Client: How can a nanobody grip a largely helical surface where leucines and alanines lie among charged and polar side chains? My target is a bacterial DUF6596 domain-containing protein.

Target sequence: MLLTDARRAARTGPSGELVPMAEQDRSLWRAGDIAEGIDIITAALPRGEVGPYQLQAAIAALHDEAPDYASTDWPQITLLYERLLALADNPVVSLNHAVAVAMSRGPEEGLRLVDLVADRLRDDHRVAAVRAHLLEMLGDDTAARESYRTAAKQAKSLPQQRYLNARAARLD

Starting nanobody: EVQLVESGGGLVQAGGSLRLFCAASGFTVSSALMAWLRQAPGKRREWVALILSGGSTFYADSVKDRFTISRDNAKNTVSLQMNSLKPEDTAIYFCARPEEGGRELWGQGTQVTVSS

Here is the predicted structure of the unmutated complex.
């Protein structure tokens, strides 16, 4: 989880020295935020119940092979999720598919898919959290902020609530 | 026009080997996710092997260490080397390319029969 304080913190270089805040790459800081959001969604995917092991292993490998979120092969991940959904209708898989579609074909298409699955995951904070991320990608900061706050109200753990409220507070 | 044509099937005794081929036209196999599936009589199609566009390979547990998926970019083909064949491997084998929207491009299939 990346917080406002993490932006102030000096980080240790390769030999243990402190790196001044002005020299830190802001793109690395933002990449960590997006990767954390994707990890939260991916960690919720049921194992073994969603389809053939080799399809799930291929999705995991595509995530692991990418050095950062920008190099993730979202088009292939989308194809694999579509195969899993053809074998078994699962709303958590549908939500993960919507994320992959948003990253490969754009957040508008991803939002349409999130809305299609929303009733099947009522009050699940992940739906509102995914919607918030996609609205932020679109630049609709007002709607994104509200969706982050909705997700925070639905989240059951304090770390999740803090993360989602921090995301909302960053959108002024 | 995009097509997949499987070949190389036949009758083989248990313990034997067979190599299946899938000739692709209308696209380049080196840039696509490709798969082999099979359908035994009275059973649903099973995902046997897949190769990602980056070259990583994945197999069903039932064929792992016996089957190898590969591609030949010069011939624009995907192949399935099948070793240590068992009667349970008897099926129609299909080459496939997954497409957006949950569709697959399929070949006509090639029969593999493994006798005891």

Consultant: It has to cover the nonpolar groups without stranding nearby charges away from water. Every structure and outcome here is computed, and none is measured. Numbering is sequential along each chain, not by an antibody scheme. Each step edits the parent, meaning the best binder so far.

Client: How would you describe the impact of p.Leu33Arg+p.Ser53Asn on binding?

Consultant: Strongly negative, most likely. In the parent, CDR1 Leu33 rests on target Leu80, and CDR2 Ser53 hydrogen-bonds to target Gln76. The variant has no reliable pose. Putting a charge against a leucine may be costly, but the paired edits share the blame.

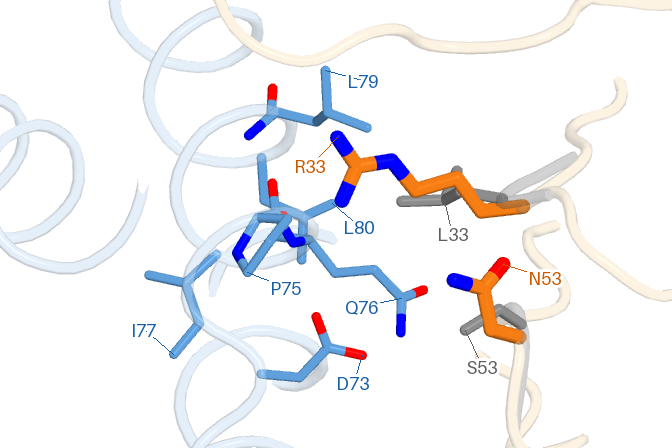
The p.Leu33Arg+p.Ser53Asn variant on the parent's pose near target Gln76 and Leu80, with old side chains gray, new ones orange and target residues blue. The close-ups each come from a single predicted structure, whose polar contacts are dashed; a bond that most other predictions lack is treated as absent in the text.

Client: Does p.Leu52Phe+p.Ser53Phe favour or disfavour binding?

Consultant: It is predicted to disfavour binding heavily. The parent's CDR2 Leu52 touches target Leu62, and no convincing complex emerges with the phenylalanines. Adjacent rings may crowd the loop, and Phe53 has no hydroxyl to offer target Gln76.

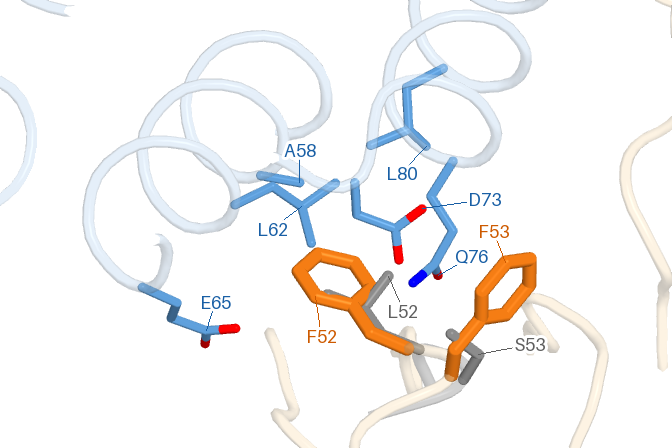
The p.Leu52Phe+p.Ser53Phe edits near target Leu62 and Gln76.

Client: How would you categorise p.Phe58Pro+p.Tyr59Met in CDR2?

Consultant: Sharply affinity-reducing, by prediction. Binder Phe58 covers target Gln54, Ala57, Ala58 and Ala61, while its neighbour Tyr59 only grazes the target. The variant cannot be placed confidently. Proline removes both a broad ring and a backbone hydrogen-bond donor, plausibly costing packing and strand shape.

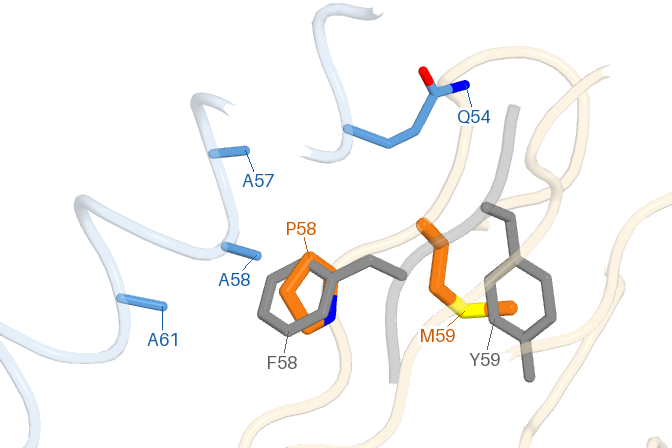
The p.Phe58Pro+p.Tyr59Met edits beside target Gln54, Ala57, Ala58 and Ala61.

Client: How does p.Leu52Ile+p.Arg103Asn alter the interaction?

Consultant: The predicted interaction is enhanced, and this becomes the parent. Binder Ile52 keeps target Leu62 and adds Ala61, so branching nearer the backbone may suit this nonpolar patch. In CDR3, Arg103 only brushes target Arg83, and Asn103 has no stable contact; removing a like charge could also help.

Elsewhere, framework Glu46 gains packing on target Glu49, and framework Trp47 packs on target Val50 and forms a backbone-to-backbone hydrogen bond with it. Binder Phe58 loses target Ala61, and binder Glu104 loses its salt bridge to target Arg83. Neither edit can be credited alone.

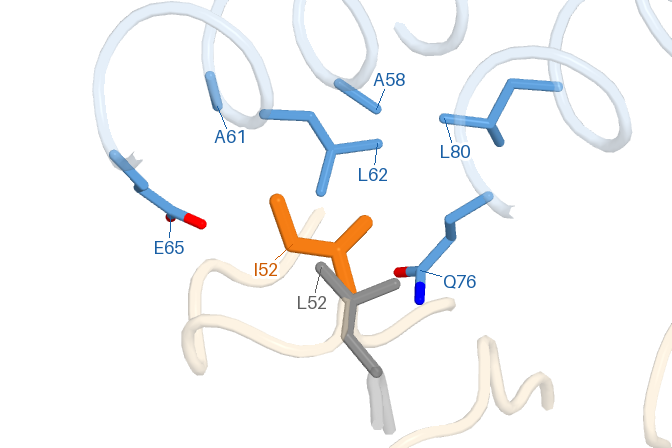
The p.Leu52Ile edit near target Ala61 and Leu62.

Client: What impact does p.Ser53Met+p.Gly54Asp have?

Consultant: Very negative, most likely. In this parent, Ser53 hydrogen-bonds to target Asp73 and Gln76, and CDR2 Gly54 just skims target Glu65. The variant's placement is uncertain. Methionine gives up the hydroxyl, and aspartate may be repelled by that glutamate.

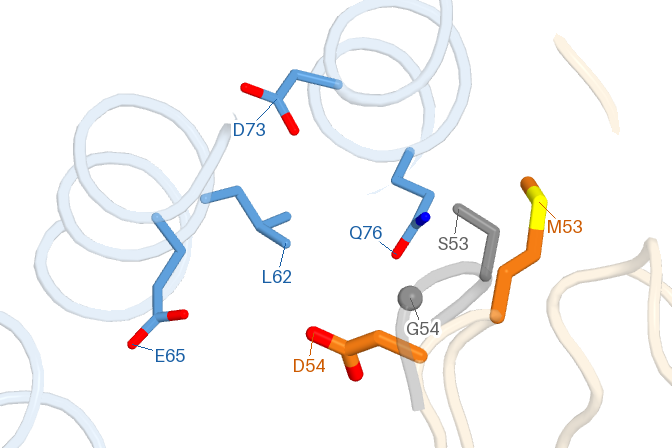
The p.Ser53Met+p.Gly54Asp edits near target Glu65, Asp73 and Gln76.

Client: Is binding favoured or disfavoured by p.Ser53Lys+p.Glu100Lys?

Consultant: Strongly disfavoured, in the prediction. The parent's CDR3 Glu100 packs against target Arg105 and forms a salt bridge with it. No dependable pose remains. Lys100 would face a like charge, which could mask any benefit from Lys53 near target Asp73.

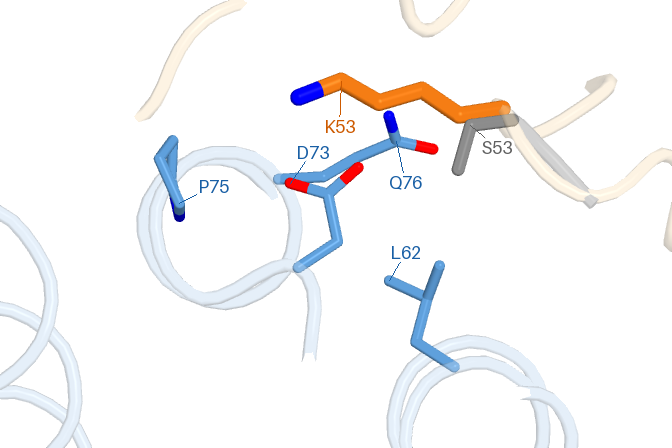
The p.Ser53Lys edit, laid onto the parent's pose, near target Asp73 and Gln76.

Client: Which category fits p.Ser31Tyr+p.Leu33Phe?

Consultant: Affinity-reducing, by a wide predicted margin. In the parent's CDR1, Ser31 lightly touches target Gln76, while Leu33 nestles against target Gln76, Leu79 and Leu80. The variant finds no clear binding position. Both edits add bulk, perhaps more than this helix face accommodates.

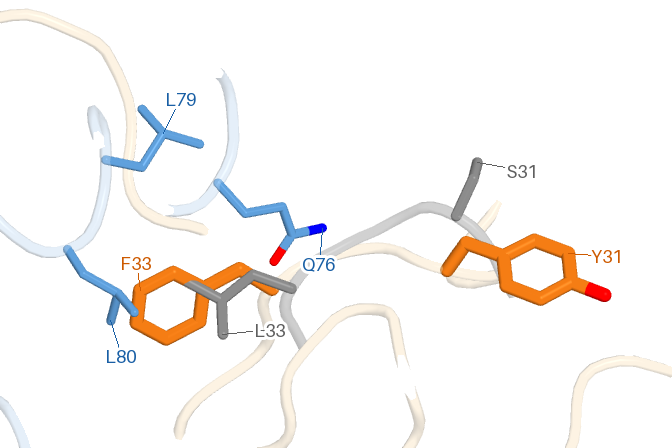
The p.Ser31Tyr+p.Leu33Phe edits beside target Gln76, Leu79 and Leu80.

Client: What does p.Ser53Gly+p.Glu100Ile do to the interaction?

Consultant: The modelled interaction is greatly diminished, with no trustworthy pose. Glycine removes the hydroxyl facing target Asp73 and Gln76, and isoleucine cannot form a salt bridge with target Arg105. Giving up polar contacts in two loops probably explains it.

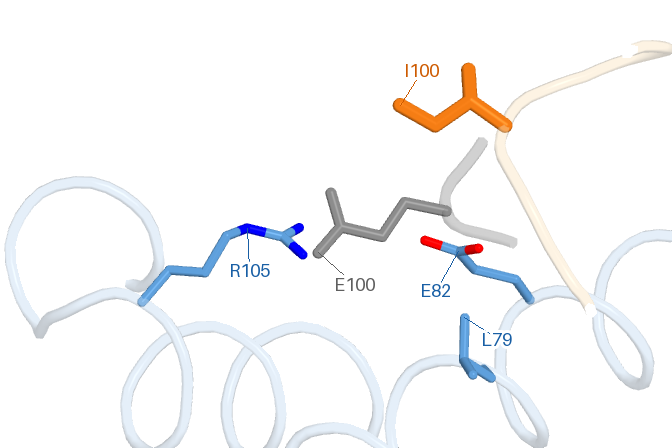
The p.Glu100Ile edit, laid onto the parent's pose, near target Glu82 and Arg105.

Client: How would you describe the impact of p.Ser56Tyr+p.Phe58Trp?

Consultant: Negative, most likely. In CDR2, Ser56 hydrogen-bonds to target Glu65, whereas Tyr56 packs on target Ala58 and Ala61. Trp58 leaves the target Ala57 and Ala58 that Phe58 covers, and meets Gln54, Leu55 and Leu87 instead.

The binder shifts, bringing its Leu50 and Ile52 against target Leu80. However, framework Arg44 loses its salt bridge to target Glu49, Glu46 loses its packing there, and Trp47 loses its backbone bond to target Val50. The new packing apparently does not repay these losses, so the parent stays.

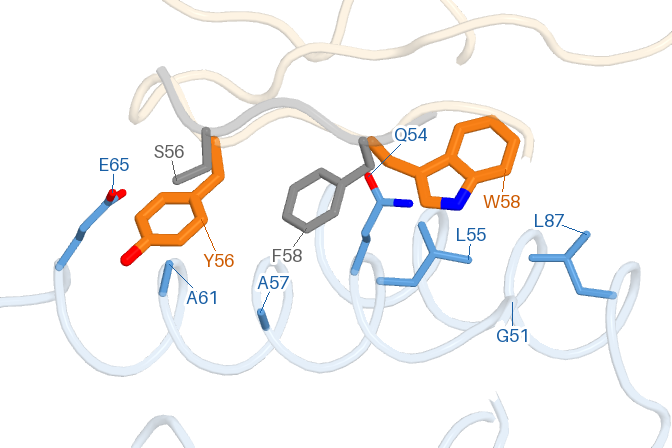
The p.Ser56Tyr+p.Phe58Trp edits, with the parent laid onto the new pose, near target Gln54, Leu55, Ala61 and Leu87.

Client: Does p.Phe58Thr+p.Pro98Phe favour binding?

Consultant: It is expected to disfavour it severely, and the complex is poorly defined. Threonine offers much less surface than phenylalanine to target Ala57 and Ala58. The parent's CDR3 Pro98 hardly contacts target Leu79, but replacing its rigid ring might reshape the loop.

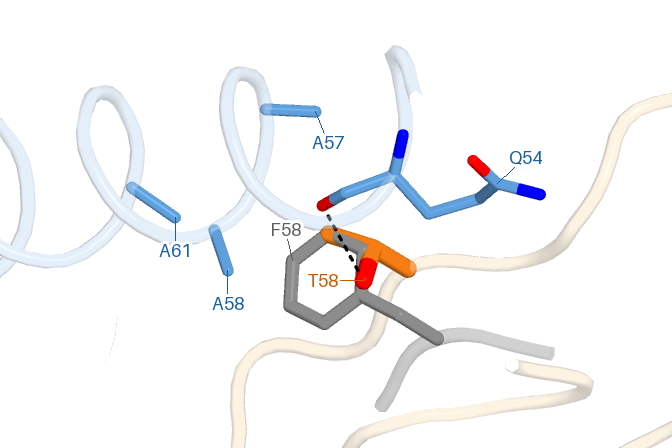
The p.Phe58Thr edit beside target Ala57 and Ala58.

Client: How would you classify p.Ile52Tyr+p.Glu100Tyr?

Consultant: As steeply affinity-reducing in the prediction, with no credible pose. Tyrosine may be too large where binder Ile52 meets target Ala61 and Leu62. At binder position 100, a ring could in principle stack on target Arg105, but it forfeits the charge pairing.

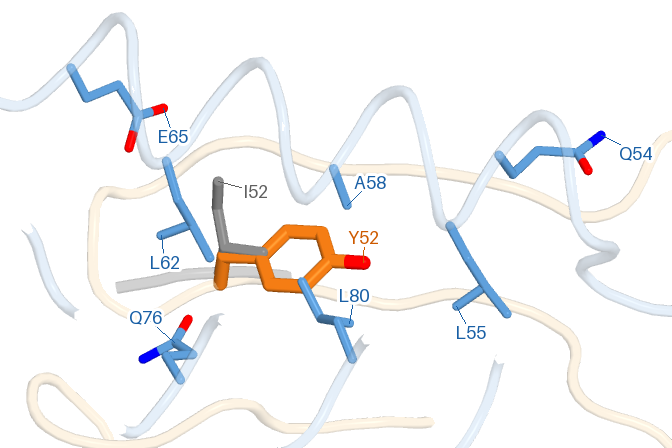
The p.Ile52Tyr edit, laid onto the parent's pose, near target Ala58 and Leu62.

Client: How does p.Ala32Gln+p.Ile52Met change the interaction?

Consultant: It is predicted to be much diminished, and the pose is unresolved. The parent's CDR1 Ala32 makes only glancing contact with target Gln76, so glutamine may lack room. Flexible methionine may fit target Ala61 and Leu62 less snugly than isoleucine. The contacts do not settle the cause.

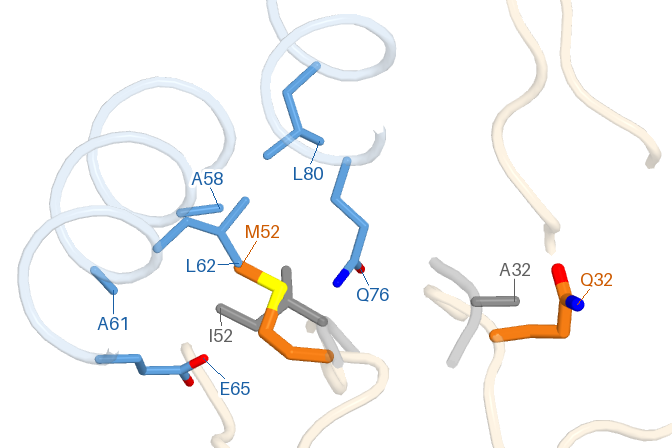
The p.Ala32Gln+p.Ile52Met edits near target Ala61, Leu62 and Gln76.

Client: What impact does p.Ser53Arg+p.Gly54Tyr have?

Consultant: Positive, most likely, making this the parent. Binder Arg53 trades serine's side-chain hydrogen bonds for packing and a salt bridge with target Asp73, while keeping the backbone bond to target Gln76. Where glycine offers almost nothing, binder Tyr54 lies against target Leu62, Glu65 and Ala66. Binder Ser31 also gains a backbone hydrogen bond to target Gln76.

Charge pairing and added surface could both contribute, and their shares are unknown. Evidently position 53 can take a long side chain in this setting.

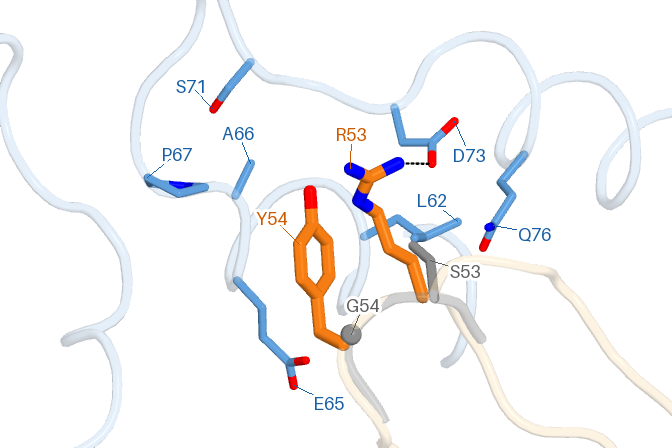
The p.Ser53Arg+p.Gly54Tyr edits beside target Leu62, Glu65, Ala66 and Asp73.

Client: Does p.Leu33Phe+p.Tyr54Gly favour or disfavour binding?

Consultant: It disfavours predicted binding greatly, leaving no reliable pose. Glycine strips away the ring covering target Leu62, Glu65 and Ala66, while phenylalanine may crowd target Leu79 and Leu80. Earlier parents dock with Gly54, which casts suspicion on Phe33, although they have serine at 53.

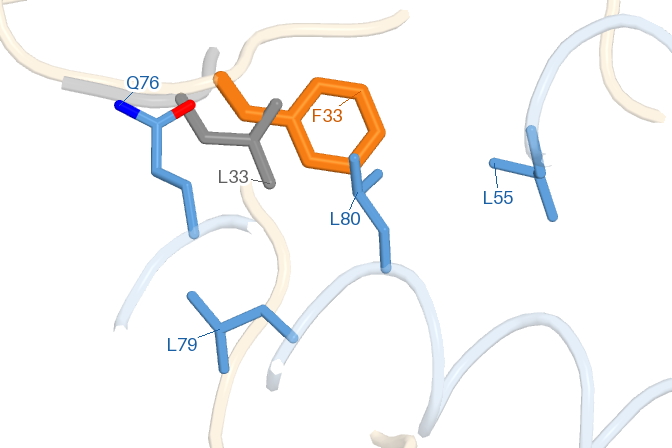
The p.Leu33Phe edit near target Gln76, Leu79 and Leu80.

Client: How would you categorise p.Leu33Gln+p.Tyr54Gly?

Consultant: Strongly affinity-reducing, as computed, and the variant cannot be confidently docked. Glutamine is close to leucine in size but puts a polar amide against target Leu79 and Leu80. The tyrosine's packing is also removed, so either loss could matter.

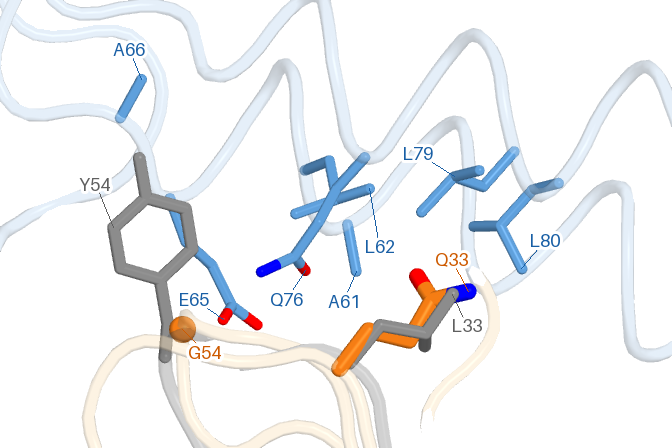
The p.Leu33Gln+p.Tyr54Gly variant, laid onto the parent's pose, near target Leu62, Glu65, Leu79 and Leu80.

Client: Which design comes out best overall?

Consultant: The one carrying p.Leu52Ile+p.Ser53Arg+p.Gly54Tyr+p.Arg103Asn. It is predicted to bind far better than the starting nanobody, with a confidently modelled interface.

Final nanobody: EVQLVESGGGLVQAGGSLRLFCAASGFTVSSALMAWLRQAPGKRREWVALIIRYGSTFYADSVKDRFTISRDNAKNTVSLQMNSLKPEDTAIYFCARPEEGGNELWGQGTQVTVSS

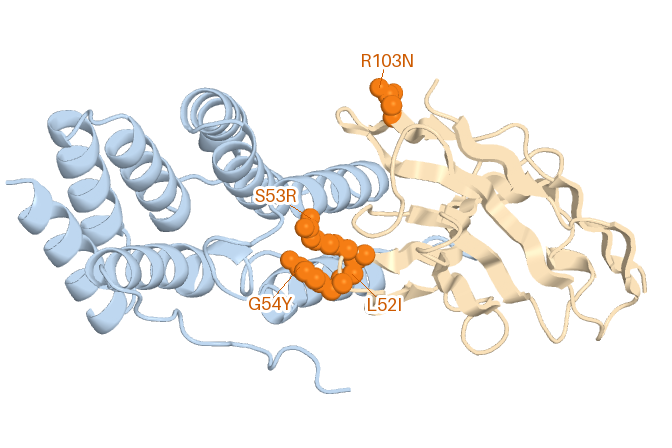
The whole final complex, with the target pale blue, the binder pale orange and side chains that differ from the start as orange spheres.

Client: What does this target want from a binder?

Consultant: The predictions favour well-fitted nonpolar side chains on its helices: binder Leu33 against target Leu79 and Leu80, Ile52 against target Ala61 and Leu62, Tyr54 over target Leu62, Glu65 and Ala66, and Phe58 over target Ala57 and Ala58.

Around these they favour complementary polar partners: binder Arg53 for target Asp73, Ser56 for target Glu65, and Glu100 for target Arg105. Backbone hydrogen bonds link binder Ser31 and Arg53 to target Gln76, and binder Gly101 and Gly102 to target Glu82. The framework contributes too, with Trp47 on target Val50, Leu55 and Arg83, and Arg44 paired with target Glu49.

They argue against polar or aromatic replacements at binder position 33, rings or methionine at 52, an acid at 54, replacing Phe58, and losing the acid at 100. Because every step pairs two edits, these preferences for individual positions remain inferences.